Designing a minibinder against arsenate reductase

The target is arsenate reductase from Flavobacterium.

Target sequence: MEFLYLSTCSTCKRIMQLLPKHKDLNFRDVKVNPLSLEEVRQLAALSGSFTALINKRSQQFKISGISSKDLTEAQSEQLLVTHYSYLARPILVIDSHIYIGNSSSTVAAMVNKLT

Starting binder sequence: GEEEEEAEAAFEALAGESEEDLMDQFAAFLPLLMLRKGESVNPEIFRRLRREAEEMFERYKRENGGASFLDFFRYMARILRSQ

Here is the predicted structure of the unmutated complex.
């Protein structure tokens, strides 16, 4: 089981402190250890789409003026393997379950799953 | 306009980043523009764009009195969006 995050993301680090300790839980900084295309495809199979994995708050969308809502699945796949900033975070993967983002309901679900 | 205000707010959010991280952000911005034009991107193209971004910034600094990378990023984003 794996928790994907960025060390520069204060929200991710706060959520990490809320998680129940679990000896089999691995923490992965996706800037230091980026996802491969195969790993991105595995996450998308769990989430149901590549677009569900896109960090819609990435500064590049605002700077470019390109809406994340207009991305195709193929475009989203390509972005996700290009740069870590396009990946939504945090992400918790346990078995066949995936939890994406930092909403209070998502974080509660992560905590519950690890308890 | 709203787009210009959103872009400037995004640059303000980047203001505290290291030059290395800003270079990464600029290099990541370029693939998004390529995708808008219908071009494909992959990790090899990204590595090439990062090297080119470093070269473009060094030229910009020489021509503009040692300007910051954030200023360079603003300048290039304005130009590239207009294309």
């Amino acid at each position: 089981m794996e928790f994907l995050y960025l060390s520069t993301c204060s929200t991710c680090k706060r959520i990490m402190q809320l998680l129940p300790k679990h000896k089999d839980l691995n923490f992965r900084d996706v800037k230091v250890n980026p996802l491969s295309l195969e790993e991105v495809r595995q996450l998308a199979a769990l989430s149901g789409s590549f677009t569900a994995l896109i960090n819609k708050r990435s500064q590049q969308f605002k700077i470019s003026g390109i809406s994340s809502k207009d991305l195709t699945e193929a475009q989203s796949e390509q972005l996700l393997v290009t740069h870590y900033s396009y990946l939504a975070r945090p992400i918790l993967v346990i078995d066949s379950h995936i939890y994406i983002g930092n909403s209070s309901s998502t974080v509660a679900a992560m905590v519950n799953k690890l308890t | 306009g709203e787009e210009e205000e959103e872009a400037e707010a995004a640059f303000e959010a980047l203001a505290g980043e290291s030059e290395e991280d800003l270079m990464d952000q600029f290099a990541a911005f370029l693939p998004l523009l390529m995708l808008r034009k219908g071009e494909s991107v992959n990790p090899e193209i990204f590595r090439r764009l990062r090297r080119e971004a470093e070269e473009m910034f060094e030229r910009y600094k020489r021509e503009n009195g040692g300007a910051s990378f954030l200023d360079f990023f603003r300048y290039m984003a304005r130009i590239l969006r207009s294309q």

All structures here are computed models, so every effect on binding is predicted rather than measured.

The first trial, Q25V, gives a poorer predicted binder than the starting design. Gln25, in the binder's second helix, hydrogen bonds to the target's Gln60. Valine is shorter, has no polar group and finds no lasting partner, which suggests that the reach and amide of glutamine matter here. The starting design remains the current lead.

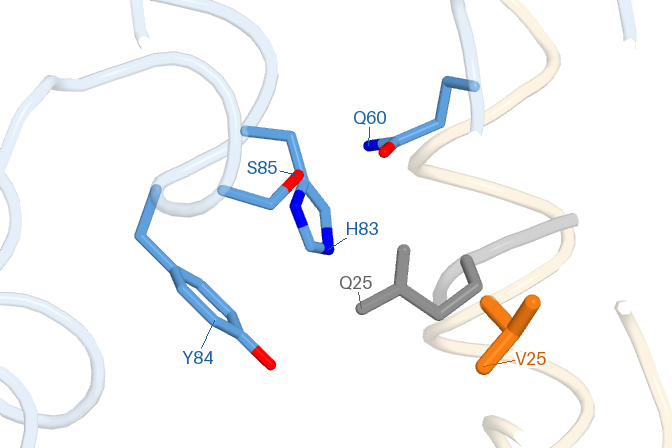
Q25V is shown with the old side chain in gray, the new one in orange, and target residues Gln60, His83, Tyr84 and Ser85 in blue. Each close-up shows one of several predicted models, with close polar atoms joined by dashes; the text counts only contacts that most of the models share.

With A28M, also in the second helix, the design is a better predicted binder. Ala28 touches the target's Gln60 and His83 and makes a backbone hydrogen bond with its Tyr86. Methionine keeps that bond and lies against Gln60, Ser85 and Tyr86, probably filling space that alanine leaves empty. Although a salt bridge between binder Asp21 and target Lys31 disappears, this variant becomes the current lead.

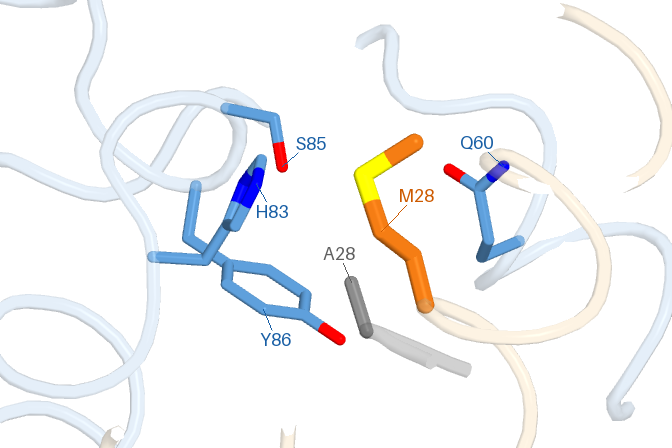
A28M is shown among target residues Gln60, His83, Ser85 and Tyr86.

F29Y/L32E/F46Y/R81L is a far poorer predicted binder and is discarded. The variant cannot be placed reliably on the target, so only the old contacts offer clues. Binder Leu32 sits against the target's Gln60, Phe61 and Leu79, a largely nonpolar site where a charged glutamate would be costly to bury. The other substitutions also alter interface residues, however, and any of them may contribute.

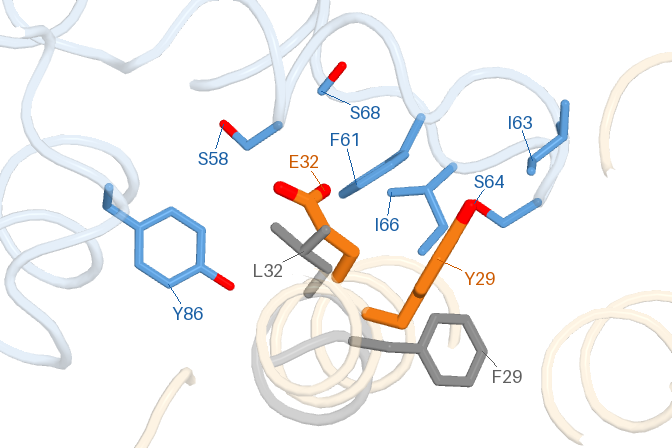
L32E and F29Y appear with target residues including Phe61, Ile63, Ser64 and Tyr86.

L35I leaves predicted binding about the same. Leu35, late in the binder's second helix, contacts the target's Gln75 and Leu79. Isoleucine preserves these contacts and a backbone hydrogen bond with Gln75, and also reaches target Gln78. Either aliphatic side chain seems to serve, and the current lead keeps leucine.

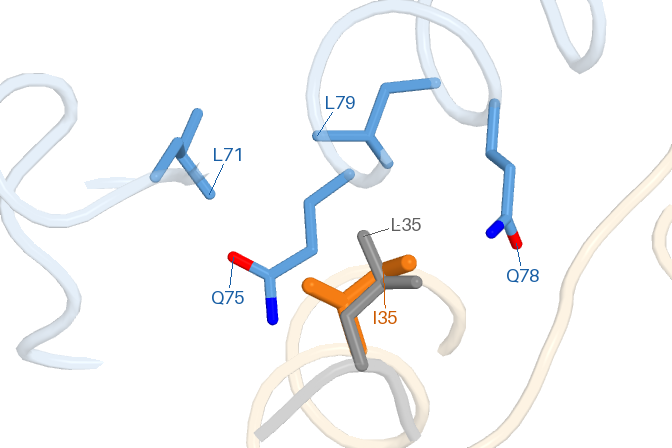
L35I is drawn beside target residues Leu71, Gln75, Gln78 and Leu79.

In the fourth helix, R81Y makes a poorer predicted binder. Binder Arg81 hydrogen bonds to the backbone of target Ile63 and rests against Ser64 beside it. Tyrosine retains the bond but loses the serine contact, perhaps because a rigid ring follows this surface less well than a flexible chain. Arginine stays.

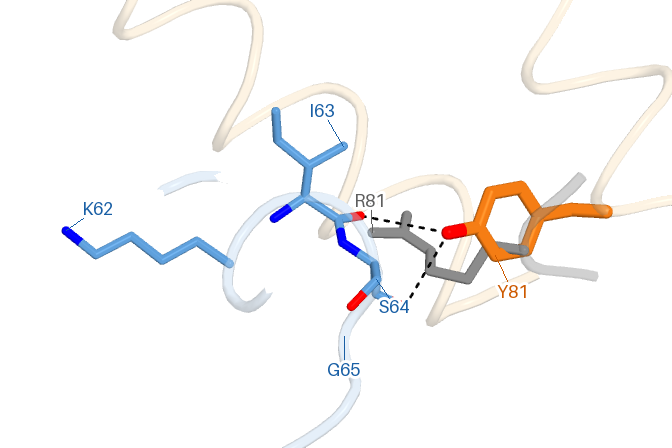
R81Y is shown with target residues Lys62 through Gly65.

F73V, in the same helix, is also a poorer predicted binder. The ring of binder Phe73 reaches target Ile63, whereas valine falls short. Binder Ala10 and Arg81 lose contacts nearby as well, so the ring may help support the helices around Ile63. Phenylalanine is retained.

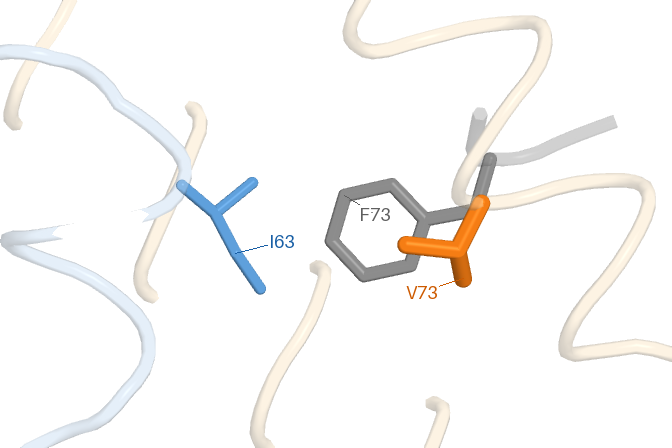
F73V is shown with target Ile63.

The combination A10L/S40D/N42D/R81E yields a much poorer predicted binder and is dropped. Ala10, in the binder's first helix, fits against the target's Gln59, Lys62 and Ile63. In the variant the binder shifts, and neither its Leu10 nor its Glu81 holds a contact. In the binder's loop, Asp40 gains a hydrogen bond to target Gln78, while Asp42 loses the backbone bond that asparagine made with target Thr82. Crowding by leucine could explain the shift, but its effect is not isolated.

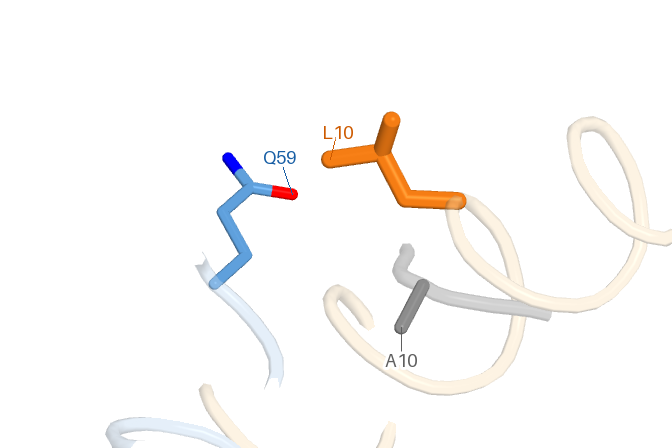
A10L is shown near target Gln59, with the old binder superimposed on the new pose.

The combination E6R/F11L/M23K/P43A yields a better predicted binder. Binder position 6 only grazes target Lys62 before and after, position 23 stays out of contact, and Leu11 meets target Ile63 as phenylalanine did. In the third helix, Ala43 trades proline's contacts with target Val81 and Thr82 for a hydrogen bond between its backbone and that of Val81. Alanine has the backbone NH that proline lacks, a plausible source of the gain, though no single substitution can be credited. All four enter the current lead.

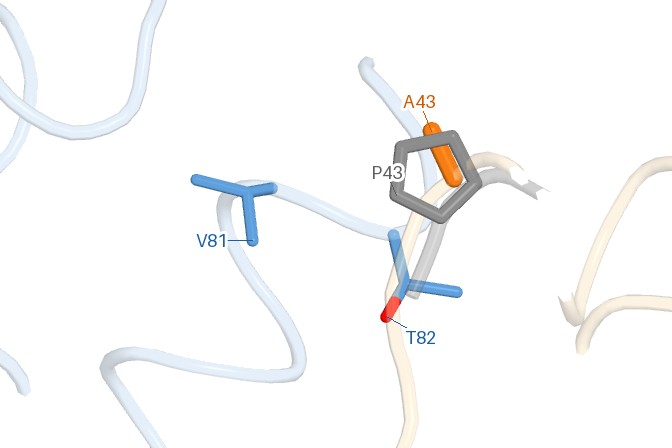
P43A appears beside target residues Val81 and Thr82.

L11I is a poorer predicted binder than this new lead. Both isomers touch target Ile63 from the binder's first helix, and the visible loss is elsewhere, between binder Arg81 and target Ser64. The contacts do not clearly explain the result. Leucine stays.

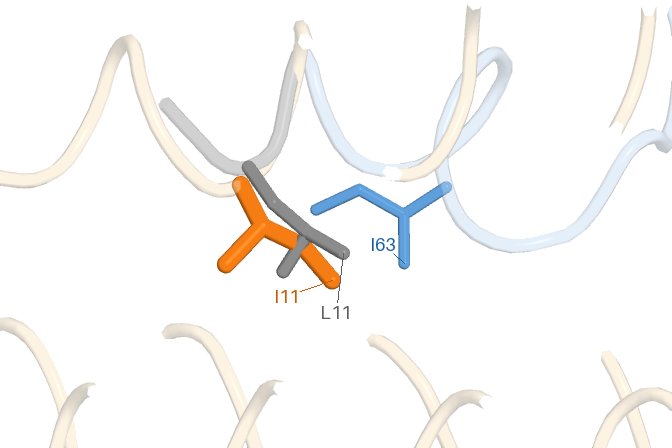
L11I is drawn with target Ile63.

A far poorer predicted binder results from R6K/F29V/L32H/F46D. The binder moves, and its His32 merely brushes target Lys69, where Leu32 had nestled among target Gln60, Phe61, Leu79 and Tyr86. Binder Val29 meets target Phe61 in place of Gln60, Ile63 and Ser64. Binder Asp46 gives up target His83 for a hydrogen bond to Tyr86, and the new lysine makes no stable contact. Removing so much hydrophobic surface at once probably undermines the center of the interface, and none of these substitutions is kept.

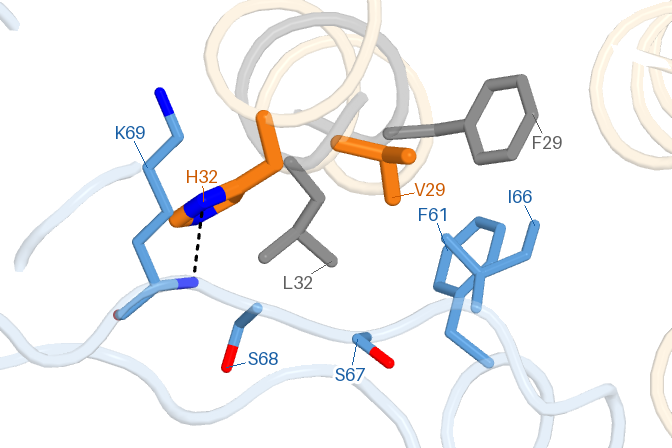
L32H and F29V are shown with target Phe61 and Ile66 through Lys69, with the old binder overlaid on the new pose.

V41T, in the loop before the third helix, gives a poorer predicted binder. Threonine keeps valine's contact and backbone hydrogen bond with target Gln78 and adds a hydrogen bond to target Thr82. However, binder Ala10, Met28 and Phe29 each lose an interaction. A hydroxyl must shed water to bond at an interface, and here the exchange may not pay. Valine remains.

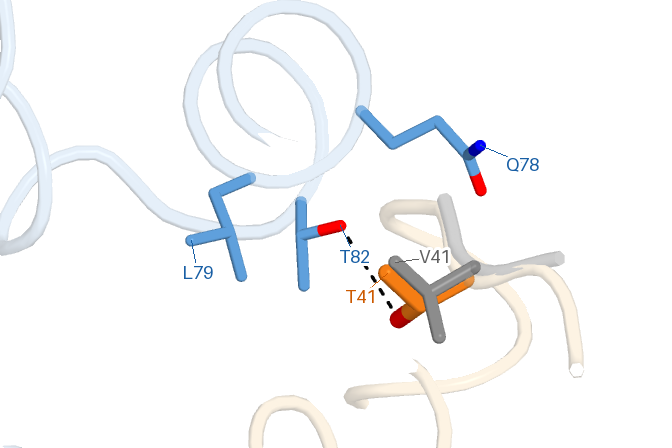
V41T is shown beside target residues Gln78, Leu79 and Thr82.

With A43R, the design is a much poorer predicted binder. Arginine hydrogen bonds to the backbone of the target's Leu35 and Val81, replacing alanine's backbone-to-backbone link with Val81. Meanwhile, binder Gln25 and Phe29 lose their backbone hydrogen bonds with target Gln60. Accommodating the long side chain may disturb the fit of the second helix, and alanine is kept.

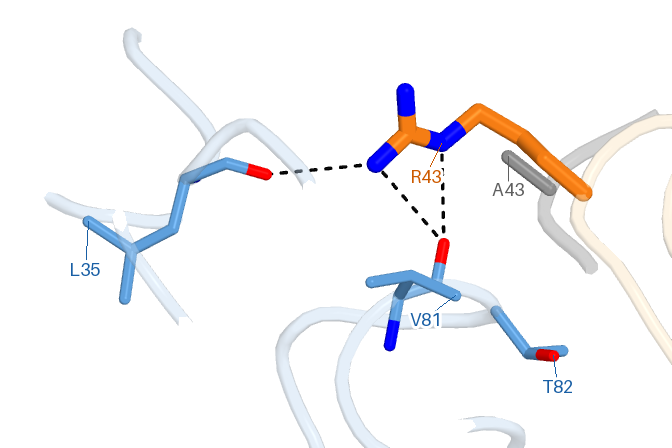
A43R appears with the target's Leu35, Val81 and Thr82.

L14W produces a poorer predicted binder. Leu14, in the binder's first helix, touches target Gln59, and tryptophan keeps that contact while extending to target Ile63. The contacts alone do not account for the decline, although the bulky ring may fit awkwardly. The current lead is unchanged.

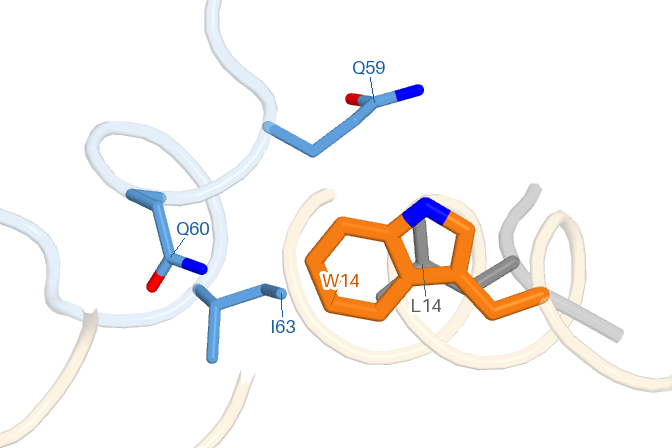
L14W is drawn with target residues Gln59, Gln60 and Ile63.

L11D is a far poorer predicted binder and is rejected. Aspartate loses leucine's contact with target Ile63, the binder shifts, and its Ala7 and Ala10 lose contacts too. A carboxylate is an unfavorable neighbor for an aliphatic side chain. Together with L11I, this suggests that the position needs both nonpolar character and a suitable shape.

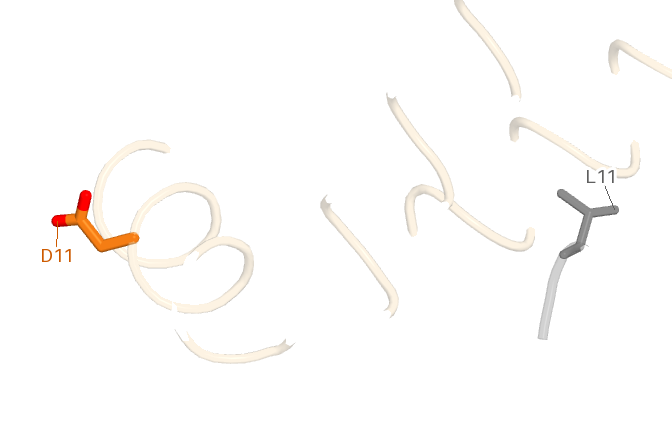
L11D is shown with the old binder superimposed on the new pose and no target residue near enough to draw.

P31S is a better predicted binder and becomes the current lead. Binder Pro31 rests on target Thr82, while serine only skims that residue and target Leu79. The gains appear elsewhere: binder Asp24 now touches and hydrogen bonds to target His83, and binder Val41 reaches Thr82. Proline interrupts helical hydrogen bonding, so its removal may let the second helix settle more favorably.

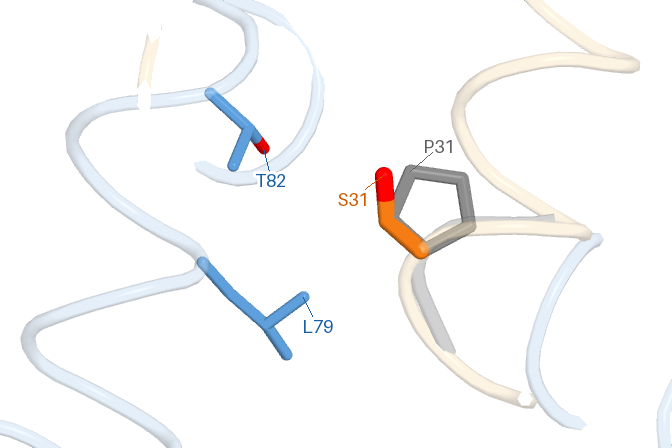
P31S appears beside target residues Leu79 and Thr82.

L14A/M28Q/L33I/L35D makes a far poorer predicted binder, with no dependable model of the complex. The binder's Leu14 had touched target Gln59, its Met28 the patch around target Tyr86, and its Leu35 target Gln75, Gln78 and Leu79, while its Leu33 was peripheral. Shrinking one nonpolar contact residue and making others polar or charged is a likely cause, though their shares cannot be separated. The set is discarded.

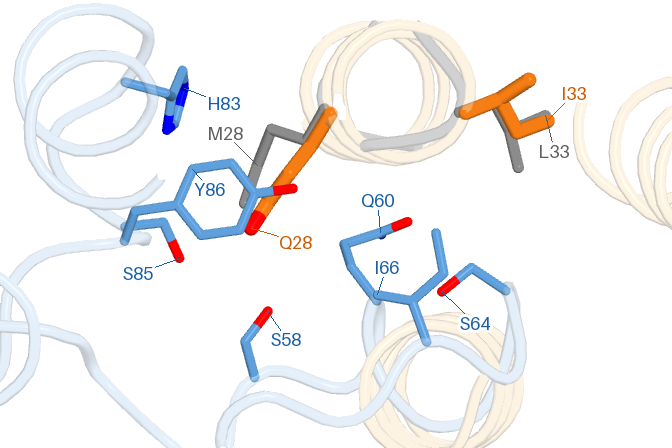
M28Q and L33I are shown with target residues including Gln60, Ser64, Ile66 and Tyr86, with the variant overlaid on the earlier design's pose.

A77V is neither a better nor a poorer predicted binder to any clear degree. Ala77, in the binder's fourth helix, scarcely reaches target Ile63, and valine closes the gap. That isoleucine may already be well covered by other binder residues. Alanine stays.

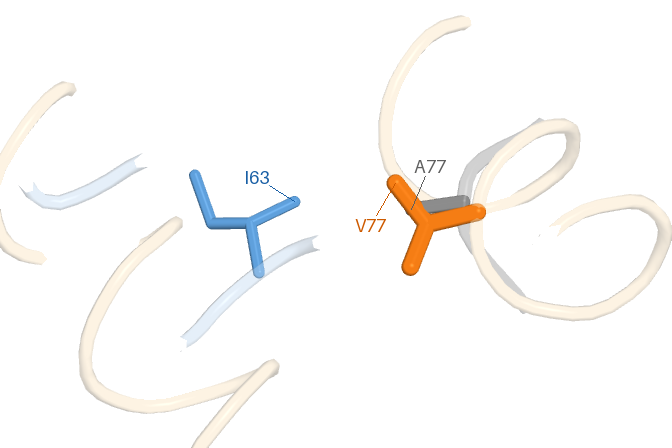
A77V is shown next to target Ile63.

Predicted binding is also essentially unchanged by R36W. Arg36, at the end of the binder's second helix, lies against target Ile66, and tryptophan extends the contact to target Asp70 and Leu71. The broader footprint brings no evident benefit, and arginine is retained.

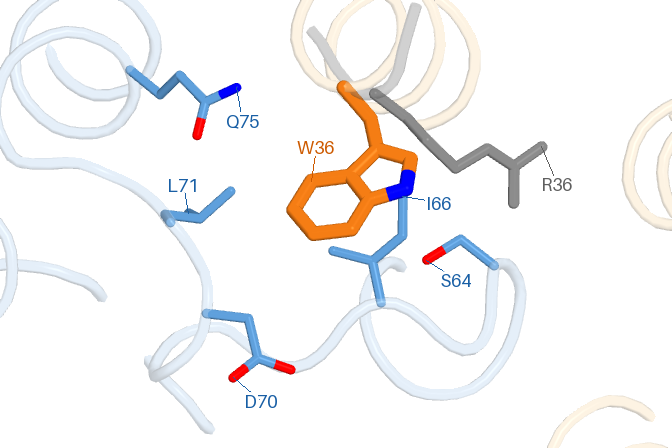
R36W is drawn with target residues including Ile66, Asp70 and Leu71.

D24H gives a poorer predicted binder. Histidine in the binder's second helix still hydrogen bonds to target His83, but loses aspartate's close fit against it. At target Thr82, a backbone hydrogen bond with binder Asn42 replaces the contact from binder Val41. The compact carboxylate may be the better partner for the target's imidazole, and aspartate stays.

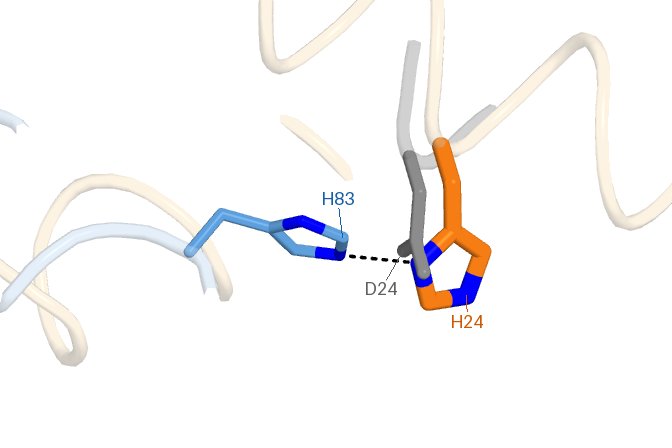
D24H appears with target His83.

The best design overall is therefore the lead established by P31S. It carries E6R/F11L/M23K/A28M/P31S/P43A and is a far better predicted binder than the starting design, with a confidently modeled interface.

Final binder sequence: GEEEERAEAALEALAGESEEDLKDQFAMFLSLLMLRKGESVNAEIFRRLRREAEEMFERYKRENGGASFLDFFRYMARILRSQ

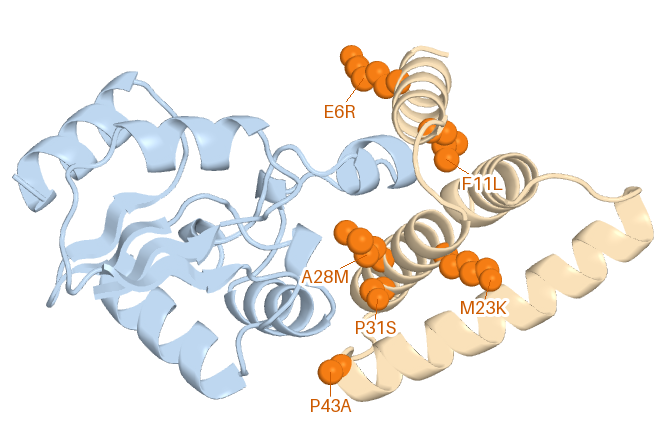
The final complex is shown with the target in pale blue, the binder in pale orange, and side chains that differ from the start as orange spheres.

For this target, the predictions favor a binder whose second helix presents a broad nonpolar face. Binder Met28 reaches the target's Ser85 and Tyr86, Phe29 covers its Ile63 and Ser64, Leu32 meets its Phe61 and Leu79, and leucine or isoleucine at position 35 lies along its Gln75 and Leu79. The binder's Ala7, Ala10, Leu11 and Phe73 surround target Ile63, while its Val41 and Phe46 cover the region around target Thr82. Evidence for the side chains at positions 10, 29, 32 and 46 comes only from contacts and combined substitutions.

Around this core, the models favor polar links from binder Asp24 to target His83, from binder Gln25 to target Gln60, and from binder Arg81 to the backbone of target Ile63. They also favor serine over proline at binder position 31 and a small residue, alanine, at 43. They disfavor charge in the nonpolar face, shorter side chains at 25 and 73, isoleucine at 11, threonine at 41, and bulky replacements at 14 and 43, even when these reach more of the target.